Designing a minibinder against a DeoR family transcriptional regulator

The target was a DeoR family transcriptional regulator from Oscillospiraceae.

Target sequence: MGPSERRQAIWEYLCSARFDTTKHLADRFGVCERTIRSDLLALACTYPIETSFGPYGGIRVSNWYHPK

Starting binder sequence: MKLIFSKKSSLSEFDREFQRQSRRLVKKIYKRSGNKEKTKRLEKHLRTLSDMMYQYFNDDDDDDDDDDIEIDIDETFDKIAENFA

Co-folded model of the target and the binder:
Amino acid sequence: MGPSERRQAIWEYLCSARFDTTKHLADRFGVCERTIRSDLLALACTYPIETSFGPYGGIRVSNWYHPK
Amino acid sequence: MKLIFSKKSSLSEFDREFQRQSRRLVKKIYKRSGNKEKTKRLEKHLRTLSDMMYQYFNDDDDDDDDDDIEIDIDETFDKIAENFA
């Protein structure tokens, strides 16, 4: 699976799950957390995602956004 | 203007243009909708994106390959405008 295809899969998963952590995403997609952060940066250039930091932090699709 | 964000480029030049286009887009969306809530959502997202870019640019713990992300500023703002229109 290439980077573009992985990013699309992450986005589709996040749209369904609404929230996840970089650690869980890394485990789910078989890549390191740095790769997940790069993917999320690319996604944030197109889609409204929100990040939070700290031990309970994670990645959220903005609650006002719903794909068609 | 064709500005690309990458670890090889000048972050200061990209950031300056990013902020300029951010202010322009926020003004455009507010003029179009008059909706302060949509404007706040856009501002928050643009701030988040800026923070993520700075963290990525400053993050150098890995001995990764040369295939770093490249971000075209014009394409980015076109896509964001579509999603916040």

All structures and binding effects described here were computed, and confirming them would take experiments.

1. R41M and I69L together were predicted to impair binding relative to the starting design, which remained the parent, meaning the best design so far. In binder helix 2, methionine lay against target W64 as arginine had. At loop position 69, leucine kept target L41 but exchanged A42 for S38, and binder F84 lost target P48. Either substitution could have been responsible.

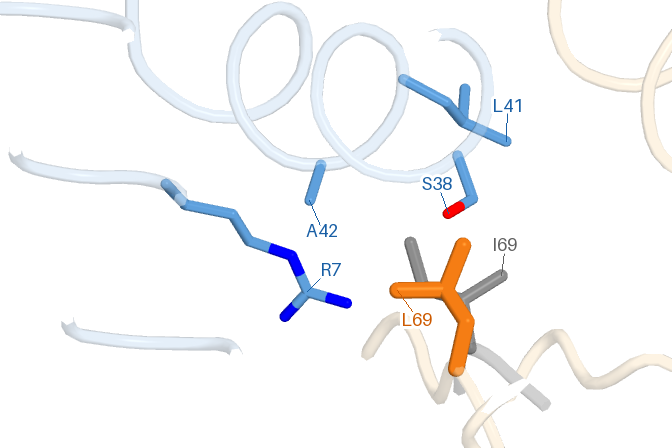
Binder substitution I69L, with the old side chain in gray, the new one in orange and target R7, S38, L41 and A42 in blue. Here and below, any dashes link polar atoms that lie close in one sampled model; some don't hold up in repeat predictions, and the text doesn't count them.

2. D60E with D62E left predicted binding about the same, and the parent was kept. Neither loop position held a lasting contact with the target before or after, and both stayed negatively charged. A new salt bridge between binder D64 and target R34 brought no evident benefit.

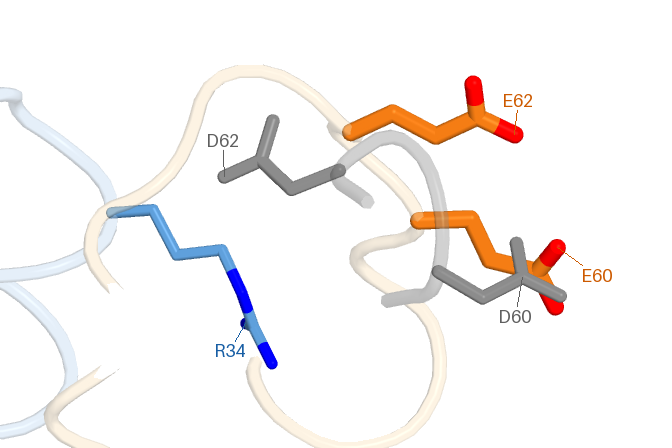
D60E and D62E, shown with target R34.

3. Combining Q55A, D63E and D67L had little predicted effect, so none was carried forward. Alanine in helix 2 gave up the glutamine's contact with target F53. In the loop, position 63 remained unengaged, while leucine at 67 newly reached target T35. The lost and gained contacts may have been minor, or may have cancelled.

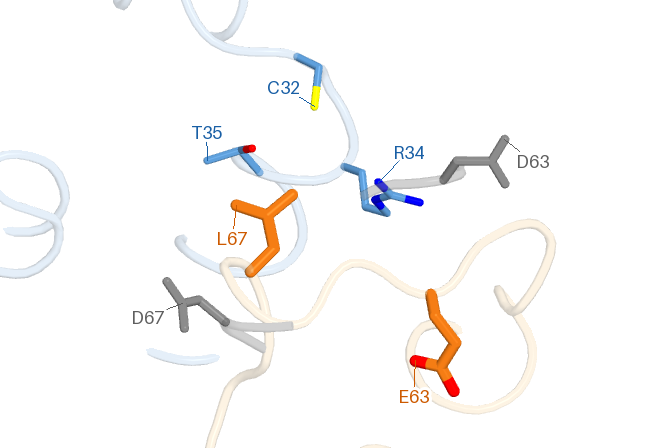
D67L and D63E with target C32, R34 and T35, the parent superimposed on the mutant's pose.

4. The S33T, T48R, M52L mutant was predicted to bind much like the parent and did not replace it. Position 33, in helix 1, stayed out of the interface. In helix 2, threonine 48 had only grazed target I49 and T51, whereas arginine formed a salt bridge with target E50. Binder K44 lost its own bridge to that residue, suggesting a simple exchange of partners. Leucine at 52 kept target L41 and gained F53, but lost L40, A44 and T51.

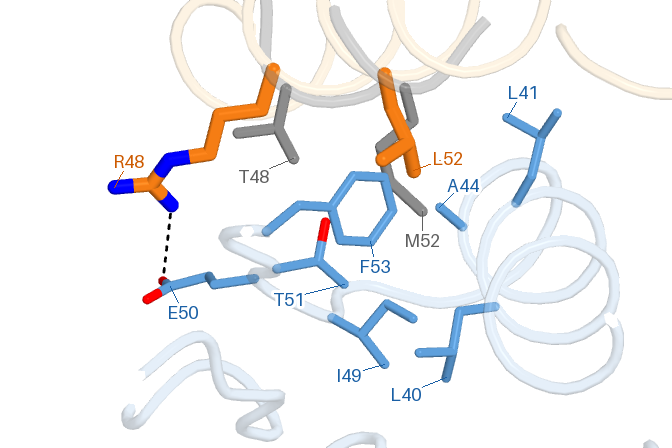
M52L and T48R with target L40, L41, A44, E50, T51 and F53.

5. R41S, K44N and D60E were predicted to leave binding essentially unchanged and were set aside. Serine replaced arginine's packing against target W64 with hydrogen bonds to target E50, S62 and W64. Asparagine touched target E50 without the lysine's salt bridge, and glutamate at 60 only brushed target R34. New hydrogen bonds from binder H45 and T48 to the target backbone may have helped offset packing lost by binder L49 and M52.

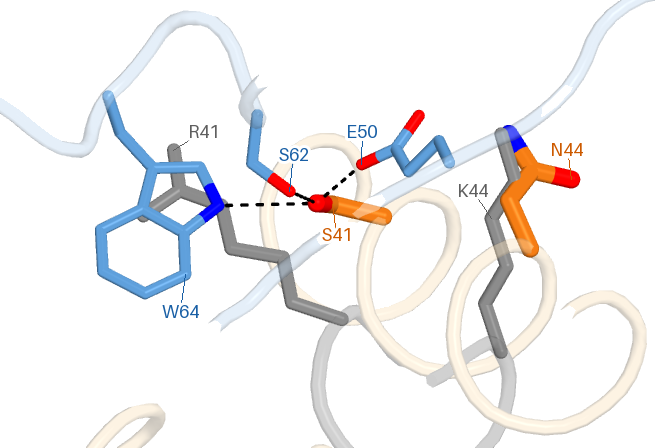
R41S and K44N with target E50, S62 and W64.

6. R41K, D62N and I71A were predicted to impair binding severely, and the parent stood. Lysine preserved the contact with target W64, and asparagine gained a hydrogen bond to target R34. At loop position 71, however, alanine no longer reached target L41 and C45, and binder I69 also lost target A42. Uncovering this hydrophobic patch was the likeliest cause, although I71A was not tested alone.

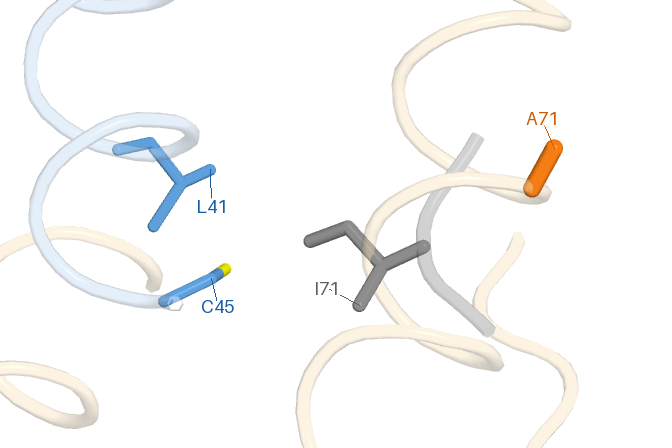
I71A with target L41 and C45.

7. Pairing L49E with I71E was predicted to impair binding greatly, and both were discarded. In the parent, binder L49 in helix 2 had covered target A44 and C45, while binder I71 had covered target L41 and C45. The mutant could not be placed reliably on the target, so its contacts were unknown. Burying carboxylates against nonpolar surface is costly, which plausibly explained the result.

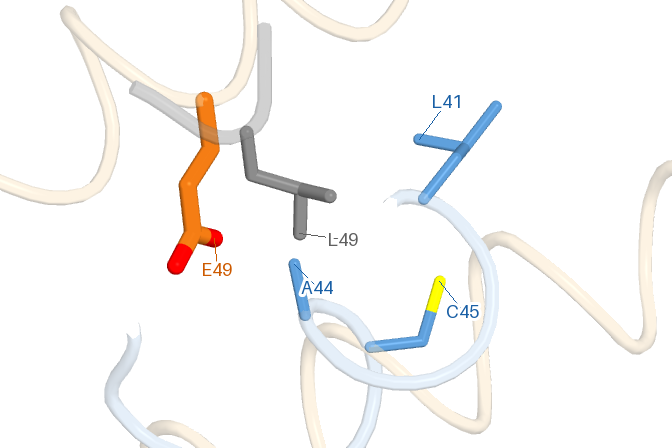
L49E with target L41, A44 and C45, the mutant superimposed on the parent's pose.

8. With K44R, D59Q and D61N, predicted binding hardly moved, and the parent was retained. Arginine kept the salt bridge to target E50 and added packing against it. In the loop, glutamine lost the aspartate's bridge to target R37, and asparagine lost a faint contact with target R34. Either these changes mattered little or they balanced.

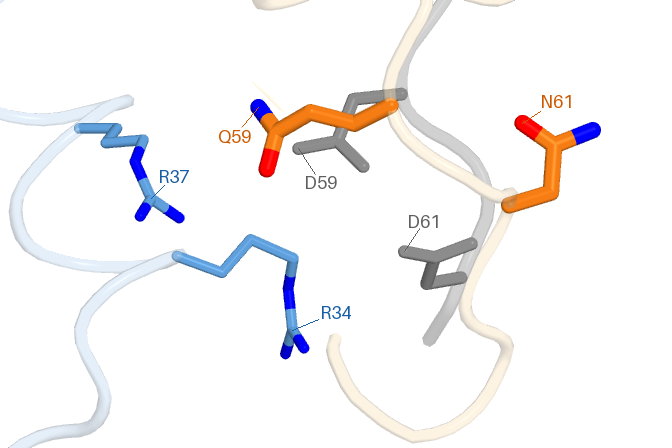
D59Q and D61N with target R34 and R37.

9. K44R, H45W and Y56V, all in helix 2, were predicted to improve binding, and this mutant became the parent. Histidine had rested against target A44 and P48 and hydrogen-bonded to the A44 backbone. Tryptophan kept that bond, added one to the backbone of target Y47, and spread across T46, Y47, P48 and W64. Arginine maintained the bridge to target E50, while valine kept target L41 and exchanged S38 for R37. The broad indole ring seemed the likeliest source of the gain, though no mutant isolated it.

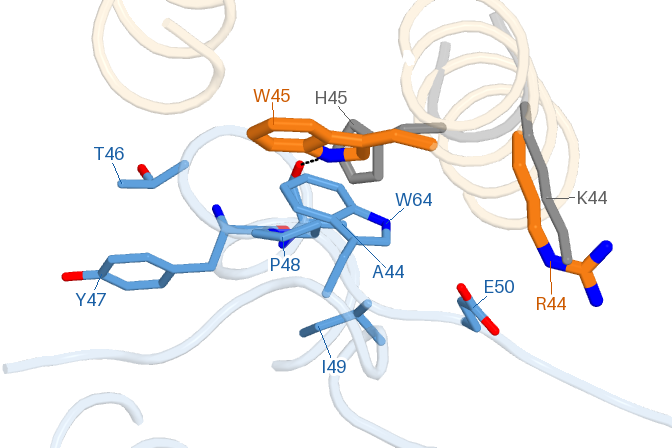
H45W and K44R with target A44, T46, Y47, P48, E50 and W64.

10. R41F with N83D was predicted to impair binding sharply and was not kept. Phenylalanine added target P48 and Y65 to the existing W64 contact, but binder W45 and F84 both lost target W64. In helix 3, aspartate abandoned the asparagine's hydrogen bond to the target T46 backbone and engaged Y65 instead. The new contacts may have displaced more valuable ones.

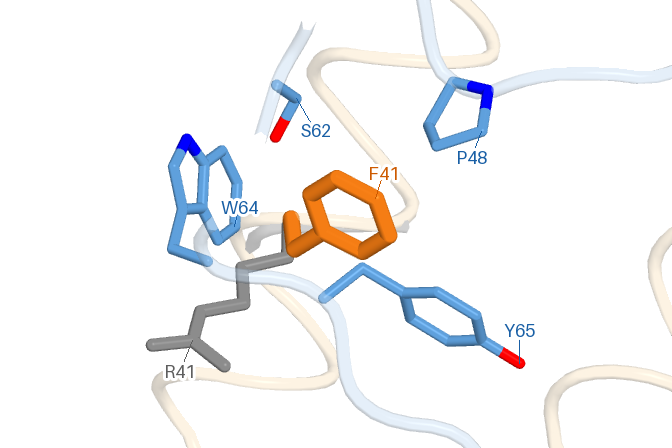
R41F with target P48, S62, W64 and Y65.

11. D64N and D67L made no appreciable difference to predicted binding, leaving the parent in place. Position 64 skimmed target R34 before and after. Leucine at the previously unengaged position 67 made only glancing contact with target P3, R7, T35 and S38, probably burying too little surface to matter.

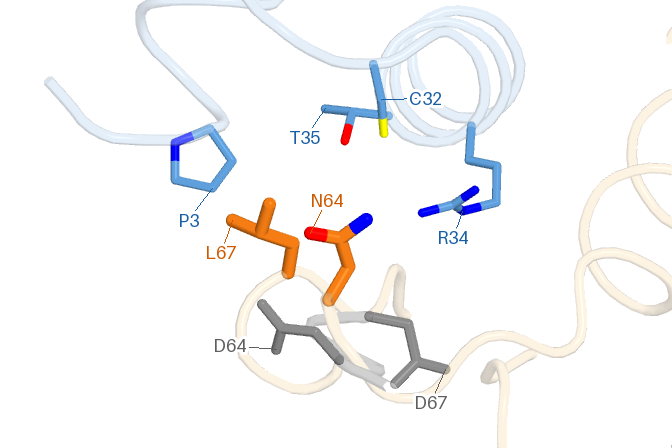
D67L and D64N with target P3, C32, R34 and T35, the parent superimposed on the mutant's pose.

12. For T48N, D67L and I69V, predicted binding was about level with the parent, which stayed. Asparagine lay against target E50 as threonine had, and leucine again merely brushed the target. Valine preserved the isoleucine's contacts with target L41 and A42, suggesting that a smaller beta-branched side chain could serve at 69.

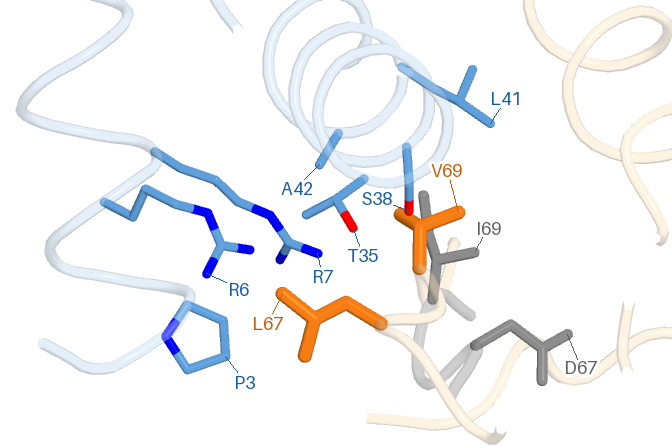
I69V and D67L with target T35, S38, L41 and A42.

13. M53S plus K79Y was predicted to impair binding and was dropped. In helix 2, serine scarcely reached target L41, against which methionine had packed. In helix 3, tyrosine kept the lysine's contact with target T46. Despite some gains elsewhere, binder R44 lost target E50 and binder W45 lost target W64. Both the thinner hydrophobic cover and these indirect losses may have contributed.

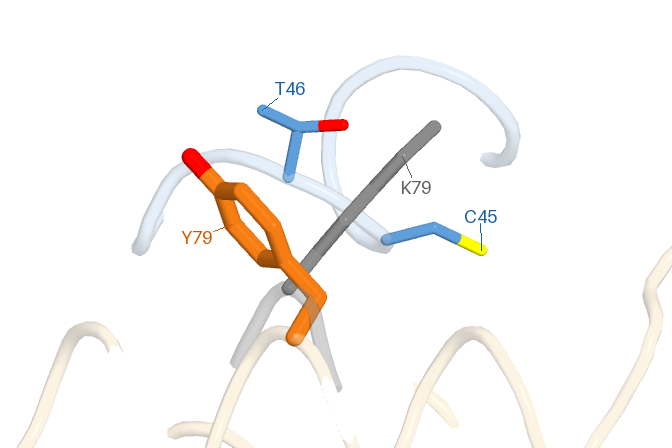
K79Y with target C45 and T46.

14. Together, R41Y, D68N and I69L were predicted to impair binding, so the parent was unchanged. Tyrosine retained target W64, position 68 stayed unengaged, and binder K79 lost target T46. As in mutant 1, leucine at 69 moved from target A42 to S38. The repetition suggested that leucine's branching fitted poorly here, but both mutants also altered binder R41.

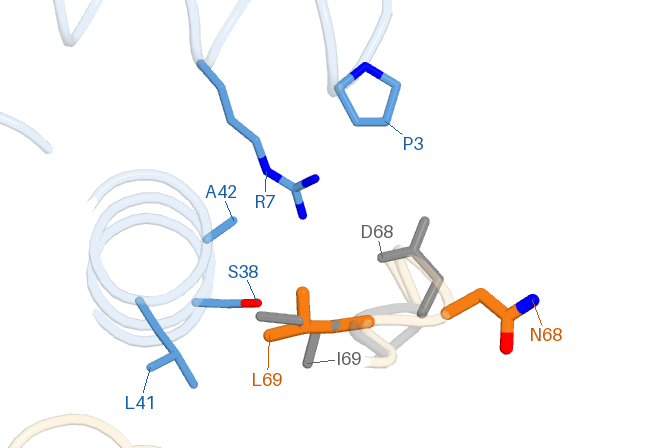
I69L and D68N with target R7, S38, L41 and A42.

15. The combination of R41Y, L49F and I69V was predicted to impair binding heavily and was rejected. Tyrosine again kept target W64. Phenylalanine added target L41 to the leucine's contacts with A44 and C45, while valine left target L41 and A42 for S38. Because valine had held its place in mutant 12, the bulky ring at 49 may have disturbed packing across the patch.

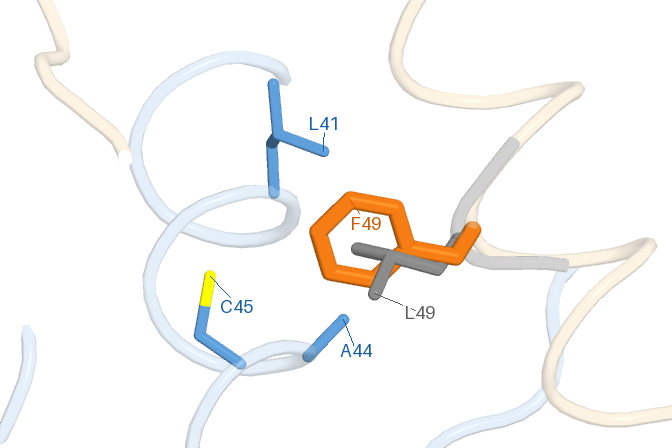
L49F with target L41, A44 and C45.

16. M52T, M53H and K79R were predicted to impair binding and went no further. Threonine kept target L41 and hydrogen-bonded to T51, but lacked the methionine's reach to L40 and A44. Histidine still touched target L41, and arginine added a hydrogen bond to target T46. The added bonds apparently did not compensate for putting more polar residues on a hydrophobic surface.

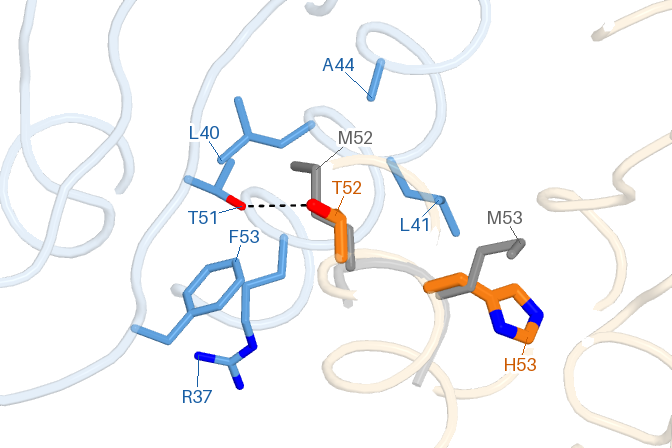
M52T and M53H with target L40, L41, A44 and T51.

17. W45F with K79R was predicted to impair binding by a wide margin, and the parent was kept. Phenylalanine, which has no ring NH, touched target A44, P48 and F53 but made none of the tryptophan's hydrogen bonds. Arginine at 79 kept target T46 and added P48. The binder shifted on the target, its R41 losing target W64 and its R44 losing target E50. This supported an anchoring role for tryptophan, although K79R could have shared the blame.

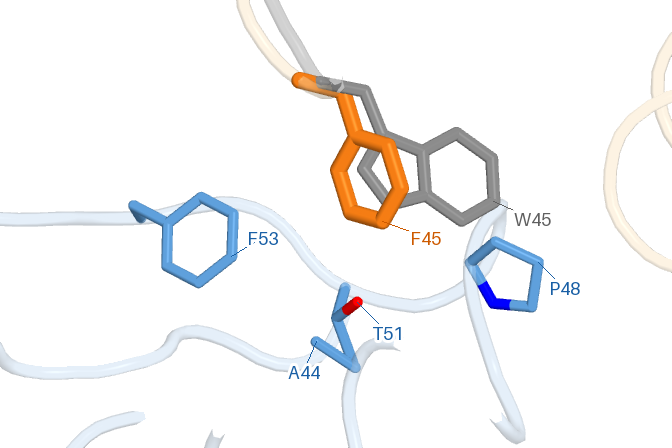
W45F with target A44, P48, T51 and F53, the parent superimposed on the mutant's pose.

18. T48N and D64Q were predicted to improve binding, and both passed into the new parent. Asparagine kept the contact with target E50 and added a hydrogen bond to the backbone of T51, in a target strand. Glutamine lost a marginal contact with target R34, and binder K79 lost target T46. The new bond was a plausible contributor, but T48N had produced neither that bond nor a gain in mutant 12, so its value seemed to depend on context.

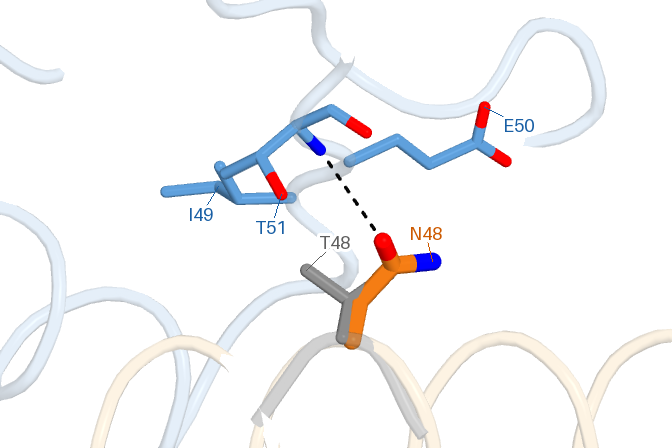
T48N with target I49, E50 and T51.

19. N48E, L49M and M52L were predicted to impair binding and were not adopted. Glutamate kept the asparagine's contacts and added a hydrogen bond to target T51, but placed negative charge beside target E50. Methionine at 49 retained target A44 and C45, whereas leucine at 52 lost A44. Binder Q55 and D65 also lost target R37 and R34, respectively. Since M52L had been tolerated in mutant 4, charge repulsion was a reasonable but unproven explanation.

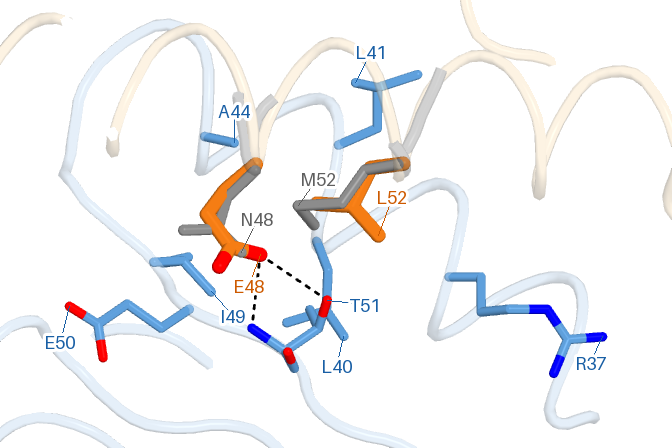
M52L and N48E with target L40, L41, A44, E50 and T51.

The best design was mutant 18, which carried K44R, H45W, T48N, Y56V and D64Q. It was predicted to bind far better than the starting design, and its interface was modelled with confidence.

Final binder sequence: MKLIFSKKSSLSEFDREFQRQSRRLVKKIYKRSGNKEKTKRLERWLRNLSDMMYQVFNDDDDDQDDDDIEIDIDETFDKIAENFA

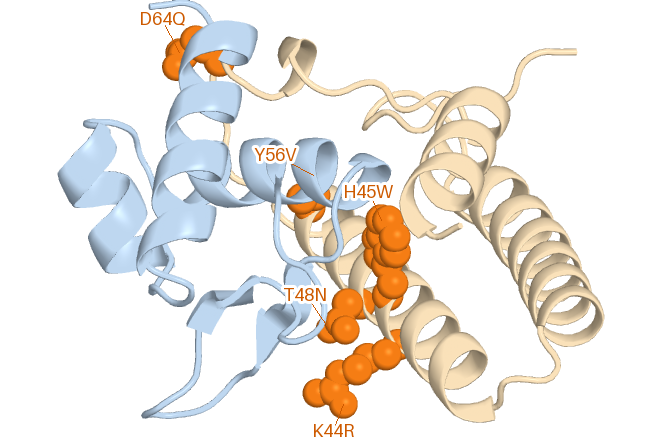
The final complex, with the target in pale blue, the binder in pale orange and side chains that differ from the start as orange spheres.

Overall, the predictions favored aliphatic cover for the target's helical patch of L40, L41, A42, A44 and C45. Binder L49, M52, M53 and V56 supplied it from helix 2, joined by I69 and I71 from the loop. Beside this patch they favored tryptophan at binder position 45, large enough to span target T46, Y47, P48 and W64 while hydrogen-bonding to the backbone. Around it, the best design had R41 and F84 against target W64, R44 paired with target E50, and the neutral amides N48 and N83 bonded to the target backbone. The binder's acidic loop, near target R34 and R37, tolerated many substitutions.

The predictions disfavored mutants that put very small, polar or charged side chains at binder positions 49, 52, 53 or 71, an aromatic ring at 41 or 49, leucine at 69, phenylalanine at 45, or an acid at 48 or 83. These preferences were inferred from combined substitutions, but they suggested that a new contact was seldom worth disturbing the hydrophobic cover or the tryptophan's position.